# A nanobody against the β-strands of an ACT domain protein

The starting design was a 114-residue nanobody (VHH) modelled against an ACT domain-containing protein from Planctomycetia. None of the binders described here was made or assayed, and both their structures and their binding are computed predictions.

Target sequence: MVQFSIFLANRVGKMMELVKWLDEQHVRIAALAVHEASDHAVVRVVTSNANVTRSVLTEQHLTFIESDILVVALDRDHTLSDMCRFVLSAELNIRFTYPLFGWEGGPAAIALAIDDPTMAGQILRRKEFRLLGEADMPSLPV

Starting nanobody: QVQLQESGGGLVQAGGSLRLSCAASGSSISDAAAGWYRQAPGKQREFVAISHEDRPQYAGSVKGRFTISRDNAKNTVYLQMNSLEPEDTAVYYCNVYKDDEFYWGQGTQVTVSA

Structure prediction before any mutation:
Amino acid sequence: MVQFSIFLANRVGKMMELVKWLDEQHVRIAALAVHEASDHAVVRVVTSNANVTRSVLTEQHLTFIESDILVVALDRDHTLSDMCRFVLSAELNIRFTYPLFGWEGGPAAIALAIDDPTMAGQILRRKEFRLLGEADMPSLPV
Amino acid sequence: QVQLQESGGGLVQAGGSLRLSCAASGSSISDAAAGWYRQAPGKQREFVAISHEDRPQYAGSVKGRFTISRDNAKNTVYLQMNSLEPEDTAVYYCNVYKDDEFYWGQGTQVTVSA
Repeated sequence: MVQFSIFLANRVGKMMELVKWLDEQHVRIAALAVHEASDHAVVRVVTSNANVTRSVLTEQHLTFIESDILVVALDRDHTLSDMCRFVLSAELNIRFTYPLFGWEGGPAAIALAIDDPTMAGQILRRKEFRLLGEADMPSLPV
Repeated sequence: QVQLQESGGGLVQAGGSLRLSCAASGSSISDAAAGWYRQAPGKQREFVAISHEDRPQYAGSVKGRFTISRDNAKNTVYLQMNSLEPEDTAVYYCNVYKDDEFYWGQGTQVTVSA
């Protein structure tokens, strides 16, 4: 999955506009986390359509970066603590995590920012964790 | 990790210009967001400019006067500061956002006299 880190300089209304622009393109914001400094914010988003998201951010002249992130479905048999144990046992460093917004019929899920996402993904798949992609996330209705 | 060293600060008269440089080492910053913050005595550190690829953003107080640029071959970020005002007096810090981490330089003093 793609995480966008969007740099919003000192603009309260810009986050509202971002949400509106993505809604207009029927792109679901699956997860959002904000790191705020004095007059500057980094908004982290995972969406249902990274290609459309990139086009929107580019058209609006926003500064952003893309990074690989895992989206891990959690359930009774595939818990958060097990996920952490398996990746830490492989000496991979978790940088941060944040929850996804739920949707009807969707699993509980977490975004996982980690060293070596390819290896982490292989470990978690071997332990039968479900990794979500964009196809698992419904677009917003018209 | 990323280590940052600023240079180019100094004393300048109002209306003058300075160019700040930030040399990065430890990792390439070509795919990173890089920028500048400043802190005046007794104030909070404030945003000045940031850039990733060819998409710069500026604080309103410096827009039109300051220009951020980079030279990826030298792993270096620049801030061209024109039409300097006494209110621009501060320690200027280089900042890089890479691998979901912020890295900071030690700062360079800019002093603008009336």

Residues are numbered sequentially along each chain, not by an antibody scheme. The nanobody lay across a surface formed mainly by β-strands. From CDR3, Y97 rested on the target's F7, V42 and I65, F102 on its H40 and V42, and D100 on its F96. From CDR2, I50, H52 and R55 met target F7, I65 and F64, respectively. A33 in CDR1 also touched target I65, and framework Y37 lay against target H40 and hydrogen-bonded to it.

Each mutant was built on, and compared with, the best design up to that point, called the baseline.

## The hydrophobic patch and its borders

For the S51I/R55G mutant, binding to the target probably deteriorated. In CDR2, S51 had made no lasting contact, whereas R55 had lain against target F64. The mutant could not be placed reliably on the target. Glycine removes the side chain and loosens the backbone, either of which might have mattered, but its effect could not be separated from that of the bulkier residue at 51.

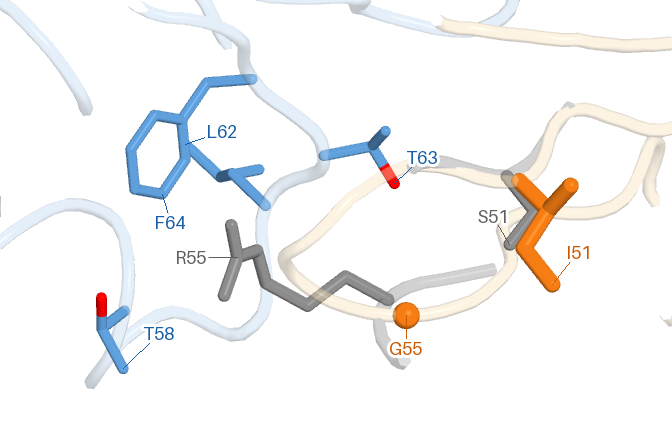
S51I/R55G laid onto the baseline pose near target T58, L62, T63 and F64, with old side chains in gray, new ones in orange and target residues in blue. These views use one predicted model apiece and draw its polar contacts as dashes; the text follows the consensus of the predictions, so the two can differ.

P56L/Y97E appeared to impair predicted binding. P56 had no steady partner, but the ring of Y97 had covered the target's F7, V42 and I65. No trustworthy arrangement emerged for this mutant. A carboxylate is costly to bury among nonpolar groups, which made glutamate the likelier cause, although the two mutations were not separated.

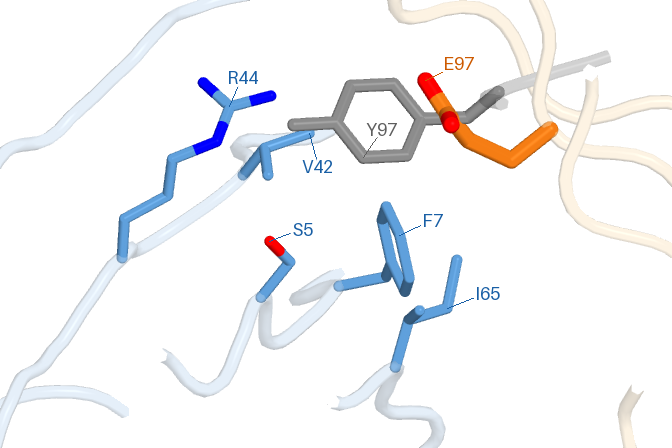
Y97E with target S5, F7, V42, R44 and I65.

Following R55G/D99Q, the nanobody was predicted to bind more weakly. The mutations removed the side chain that met target F64 and replaced a CDR3 aspartate that only grazed target R95. The binding geometry was again uncertain. The recurrence of R55G cast suspicion on it, although glutamine also gave up a negative charge near a target arginine.

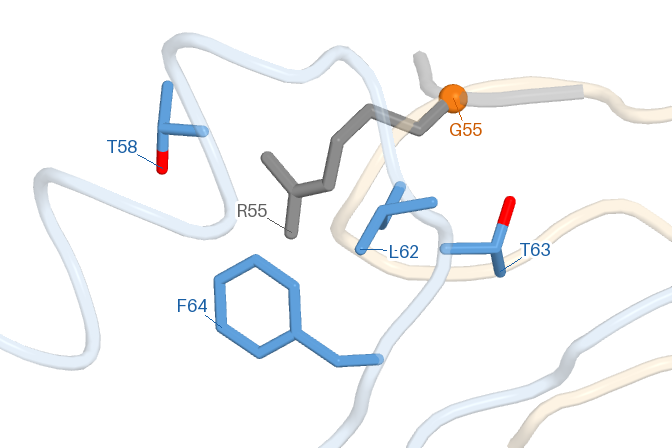
R55G laid onto the baseline pose beside target T58, L62, T63 and F64.

In terms of predicted binding, Y97L was a step backward from the baseline. This single mutation kept a hydrophobic side chain at the position facing target F7, V42 and I65, yet gave no dependable pose. Nonpolar character alone was apparently insufficient, perhaps because leucine lacks the reach and flat face of tyrosine.

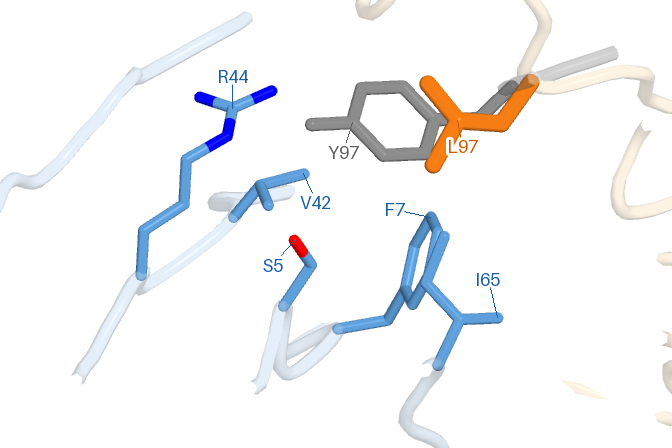
Y97L amid target S5, F7, V42, R44 and I65.

With I50P/Y97H, the nanobody was expected to hold the target less firmly. Both original residues had touched target F7, and the mutant's position could not be established. Histidine offers a smaller, more polar ring, and proline can distort the strand leading into CDR2. Either could have been responsible.

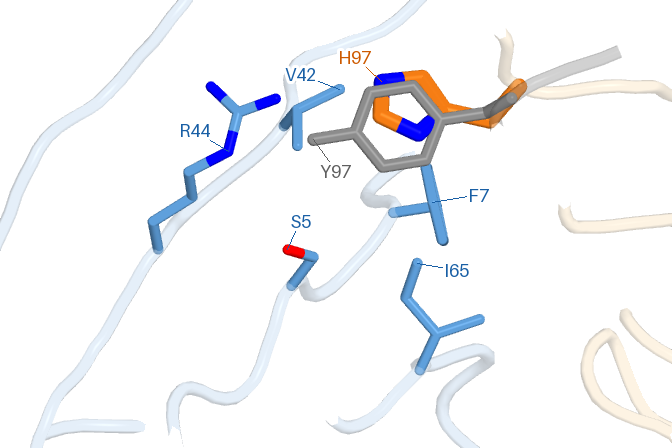
Y97H with target S5, F7, V42, R44 and I65.

For the Y97R mutant, predicted affinity fell relative to the baseline. Its contacts could not be assigned with confidence. Arginine has the length that leucine lacks, but it is flexible and charged, and was presumably a poor substitute for a ring lying over target F7, V42 and I65.

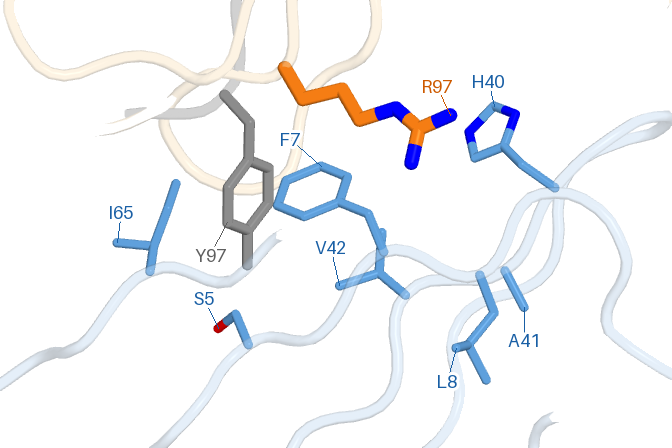
Y97R near target S5, F7, H40, V42 and I65.

For R55L/D100L, binding probably weakened. R55 and D100 had rested on the target's F64 and F96, so leucine might seem a natural partner at both sites. The mutant nevertheless had no well-defined pose. Target F96 lies near the target's R44 and R95, and a nonpolar residue may have suited that wider setting poorly, though the change at 55 could also have contributed.

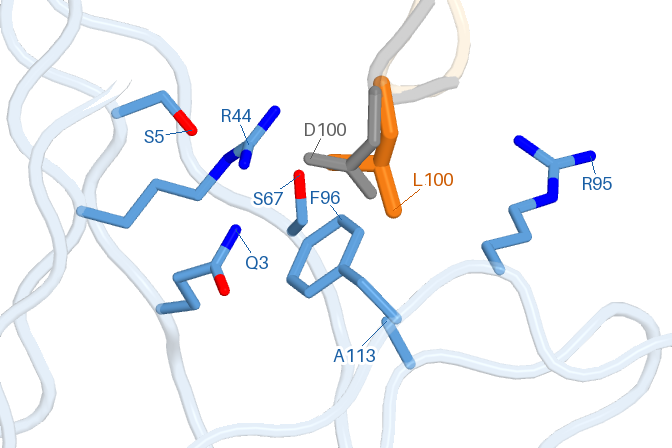
D100L near target Q3, R44, R95 and F96.

## The strand edge at target T63

P56S/Q57T appeared to improve predicted binding greatly. Previously, P56 had no stable contact and Q57 only brushed target L62 and T63. Now both S56 and T57 formed backbone hydrogen bonds to target T63, and T57 added a side-chain bond to it. Serine supplies the backbone NH that proline lacks, and threonine favors an extended chain, so together they plausibly let CDR2 align with the target strand.

Hydrogen bonds also appeared elsewhere: from R55 to the backbone of target F64, from Y97 to target S5, and from the D100 backbone to target R44. The whole nanobody seemed better seated, though neither mutation could be credited alone. This mutant became the baseline.

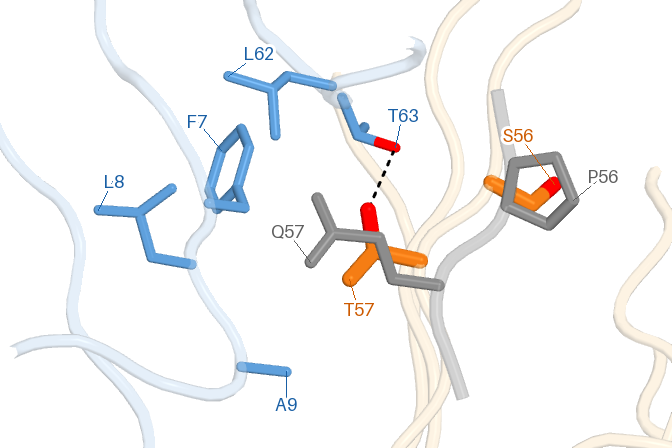
P56S/Q57T beside target F7, A9, L62 and T63.

## The CDR2 and CDR3 flanks

Following F102S, the nanobody was predicted to bind about as strongly as before. In the new baseline, F102 lay on target H35 and V42, while serine kept no regular contact. The ring's packing thus seemed dispensable, but removing it brought no clear gain, and the baseline was retained.

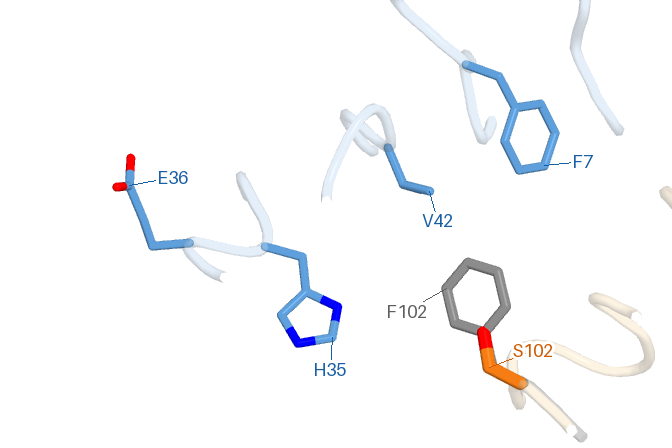
F102S near target F7, H35, E36 and V42.

In predicted binding, S51Y/D100A was a large step backward. Tyrosine at 51 merely grazed target T63, as serine had. The baseline's D100, however, made a salt bridge with target R95, a hydrogen bond to target Q3 and a backbone bond to target R44. Alanine kept only the packing on target F96, and the neighboring D99 lost its own salt bridge to target R95. The collapse of this polar network was the likeliest explanation, although strain from tyrosine could not be excluded.

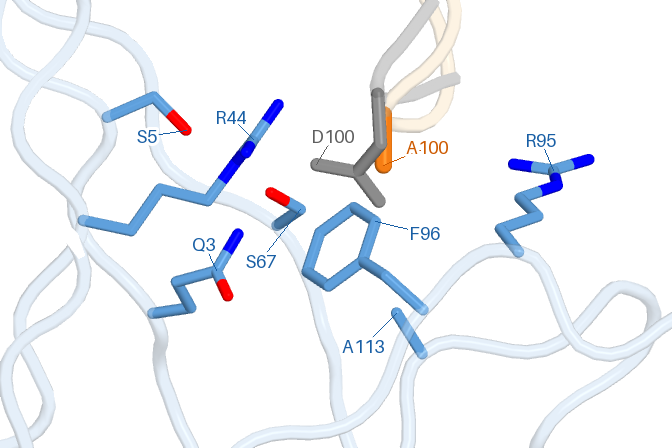
D100A with target Q3, R44, R95 and F96.

With S51H/H52W, the modelled hold on the target was much less firm. Position 51 lost its faint contact with target T63, and tryptophan at 52 lay on target I65 just as histidine had. These contacts did not explain so large a loss. The added bulk may have disturbed CDR2.

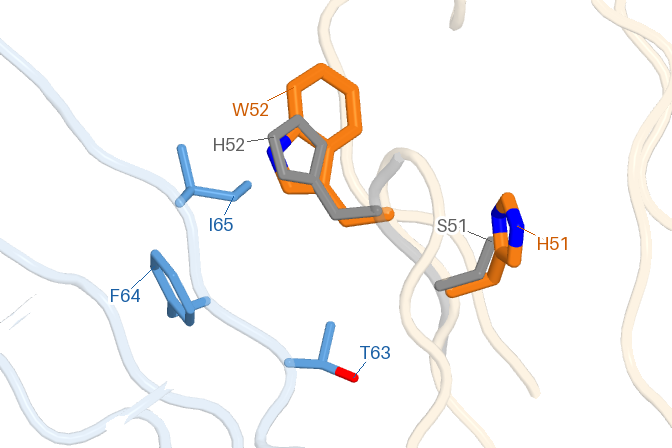
S51H/H52W beside target T63, F64 and I65.

For the F102V mutant, predicted affinity fell sharply. Like serine, valine lost the contacts with target H35 and V42, so their absence was unlikely to be the cause. Here the rest of the interface shifted as well. The nanobody's Y37 lost its hydrogen bond to target H40, F47 left that same histidine, and S56 lost its backbone bond to target T63.

New contacts, of A33 with target I65, H52 with the backbone of target F64, and W104 with target D39, evidently did not compensate. The β-branched valine may have altered CDR3, and with it the seating of the nanobody, in a way that serine did not.

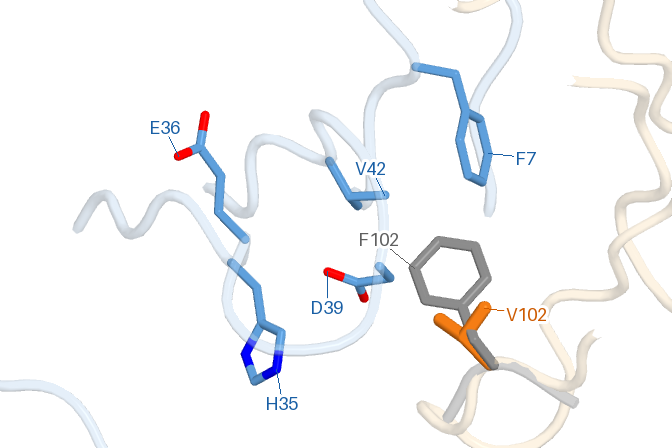
F102V near target H35, E36, D39 and V42.

For Y97L, now made on the P56S/Q57T baseline, binding probably deteriorated. This time the contacts could be read. Tyrosine had packed against target S5, F7, V42 and I65 and hydrogen-bonded to target S5 and R44, whereas leucine reached only target F7. A new salt bridge from D100 to target R44 did not offset this. The comparison suggested that tyrosine served twice, covering the patch with its ring and bonding to the polar border with its hydroxyl.

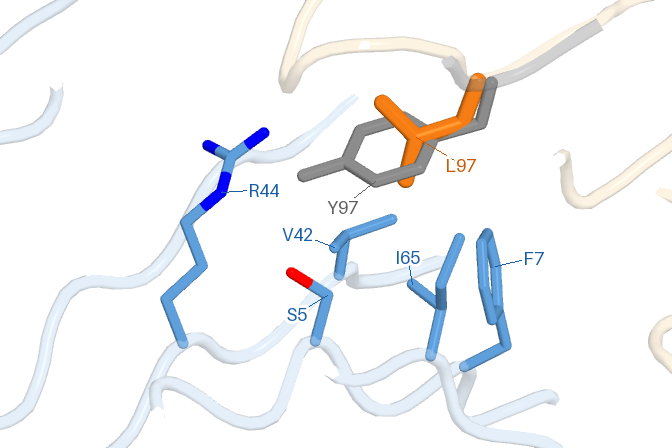
Y97L on the P56S/Q57T baseline, with target S5, F7, V42, R44 and I65.

## The loops around target R95 and I65

S51A/D99N/E101R/F102S appeared to improve predicted binding. Alanine at 51 grazed target T63, as serine had. N99 gave up the salt bridge of aspartate to target R95 but preserved the packing and the backbone hydrogen bond. R101 just reached target R95, where glutamate had no steady partner, and S102 again left target H35 and V42.

The contacts offered no clear reason for the gain. F102S alone had been neutral, and the other mutations were not isolated, though a negative charge at 99 was evidently not essential. All four were carried into the new baseline.

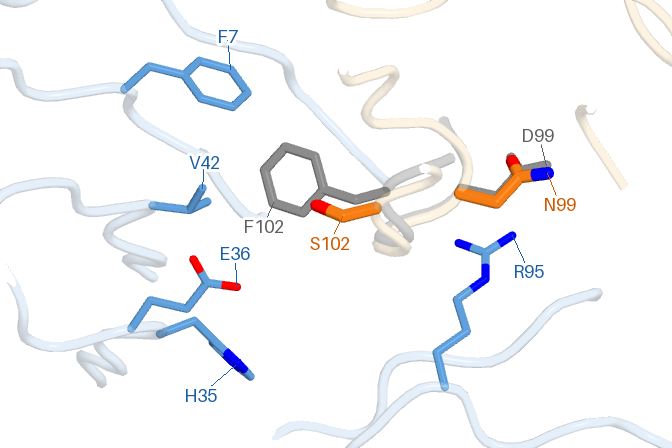
D99N and F102S with target H35, V42 and R95.

Following A32Y, the nanobody was predicted to bind more strongly. This CDR1 position barely reached target I65 with either side chain, and the differences lay elsewhere. K98 settled against target I65 and R101 formed a salt bridge with target D115, while the bonds from R55 to the backbone of target F64 and from the D100 backbone to target R44 disappeared. The tyrosine may have acted indirectly, by supporting the adjacent CDR3. It was kept in the baseline.

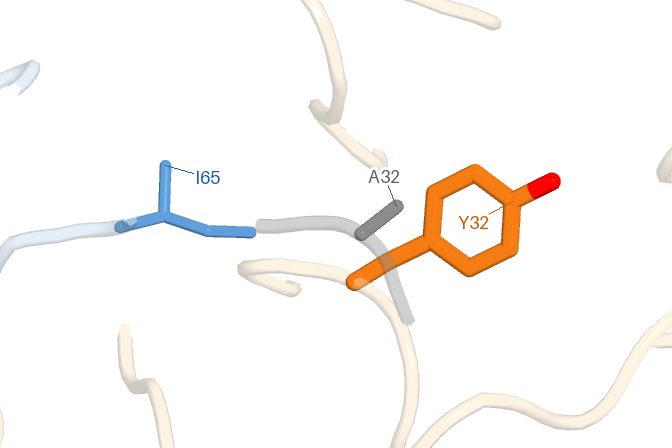
A32Y beside target I65.

In terms of predicted binding, N99T was a large step backward. The backbone hydrogen bond from position 99 to target R95 vanished, and threonine only brushed target S67 and R95. The nanobody's R101 also came close to target R95, bringing like charges together. Aspartate and asparagine, which had both supported the bond, readily adopt turn conformations that threonine resists. The side chain therefore probably mattered through the shape it gave the loop.

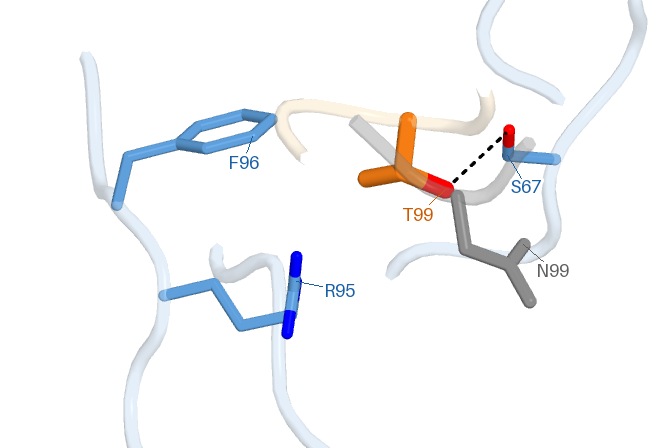
N99T near target S67, R95 and F96.

With K98M/N99L, the nanobody was expected to hold the target far less firmly. Methionine, though nonpolar, did not keep the contact that lysine had made with target I65. Leucine lost the backbone bond to target R95, and the salt bridge from R101 to target D115 broke. This agreed with a need for a turn-forming residue at 99, but left the share due to K98M unknown.

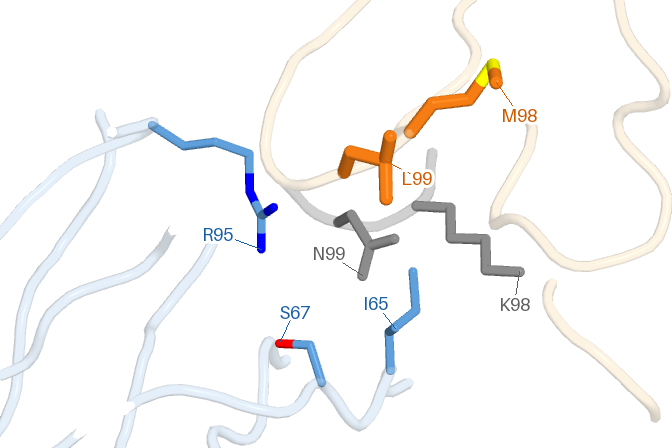
K98M/N99L with target I65, S67 and R95.

For the A51S/T57Q/N99D/R101V mutant, predicted affinity fell steeply. The first three mutations restored starting residues. S51 still grazed target T63, and D99 kept the backbone bond to target R95 while adding a hydrogen bond to target S67. Glutamine at 57 packed on target T63 and bonded to the backbones of target F7 and T63, but the nanobody's own backbone at 56 and 57 no longer bonded to that threonine. Valine at 101 gave up the salt bridge to target D115. The loosened strand edge and the lost ion pair were both plausible causes.

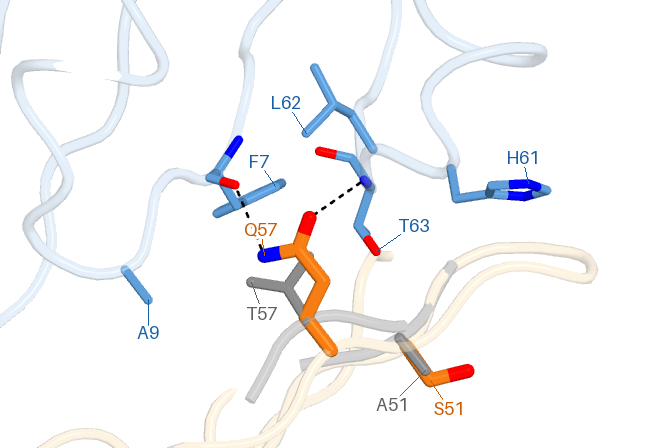
A51S/T57Q near target F7, A9, L62 and T63.

## The interface as a whole

The best design overall carried A32Y/S51A/P56S/Q57T/D99N/E101R/F102S. It had a confidently modelled interface and was predicted to bind far better than the starting nanobody.

Final nanobody: QVQLQESGGGLVQAGGSLRLSCAASGSSISDYAAGWYRQAPGKQREFVAIAHEDRSTYAGSVKGRFTISRDNAKNTVYLQMNSLEPEDTAVYYCNVYKNDRSYWGQGTQVTVSA

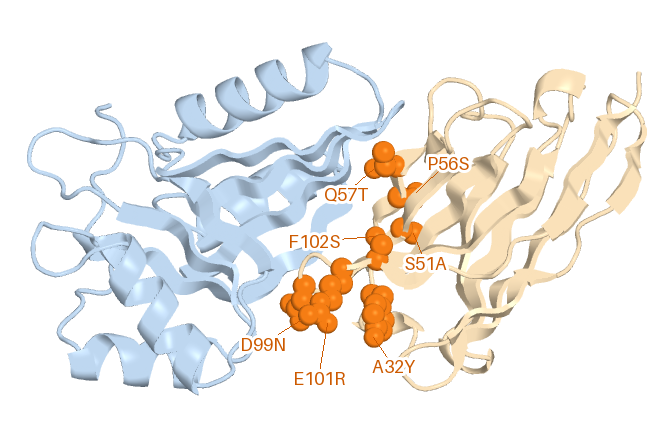
The final complex, with the target in pale blue, the nanobody in pale orange and side chains that differ from the start as orange spheres.

The predictions favored a binder that covered a hydrophobic patch and secured polar contacts on either side. Over target F7, V42 and I65, they favored tyrosine at 97, with I50, H52 and K98 packing nearby and framework Y37 and F47 on target H40. At target T63, they favored serine at 56 and threonine at 57, making backbone hydrogen bonds. Around target R44 and R95, they favored aspartate at 100 for its salt bridges and asparagine or aspartate at 99 for the backbone bond. R101 paired with target D115, and tyrosine at 32 seemed to help indirectly.

The choices to avoid were every tested replacement of Y97, threonine at 99, and valine at 102, where serine or phenylalanine was acceptable. With less certainty, because these mutations came only in combination, the predictions also disfavored bulky residues at 51, loss of R55, and nonpolar residues at positions 98 to 101.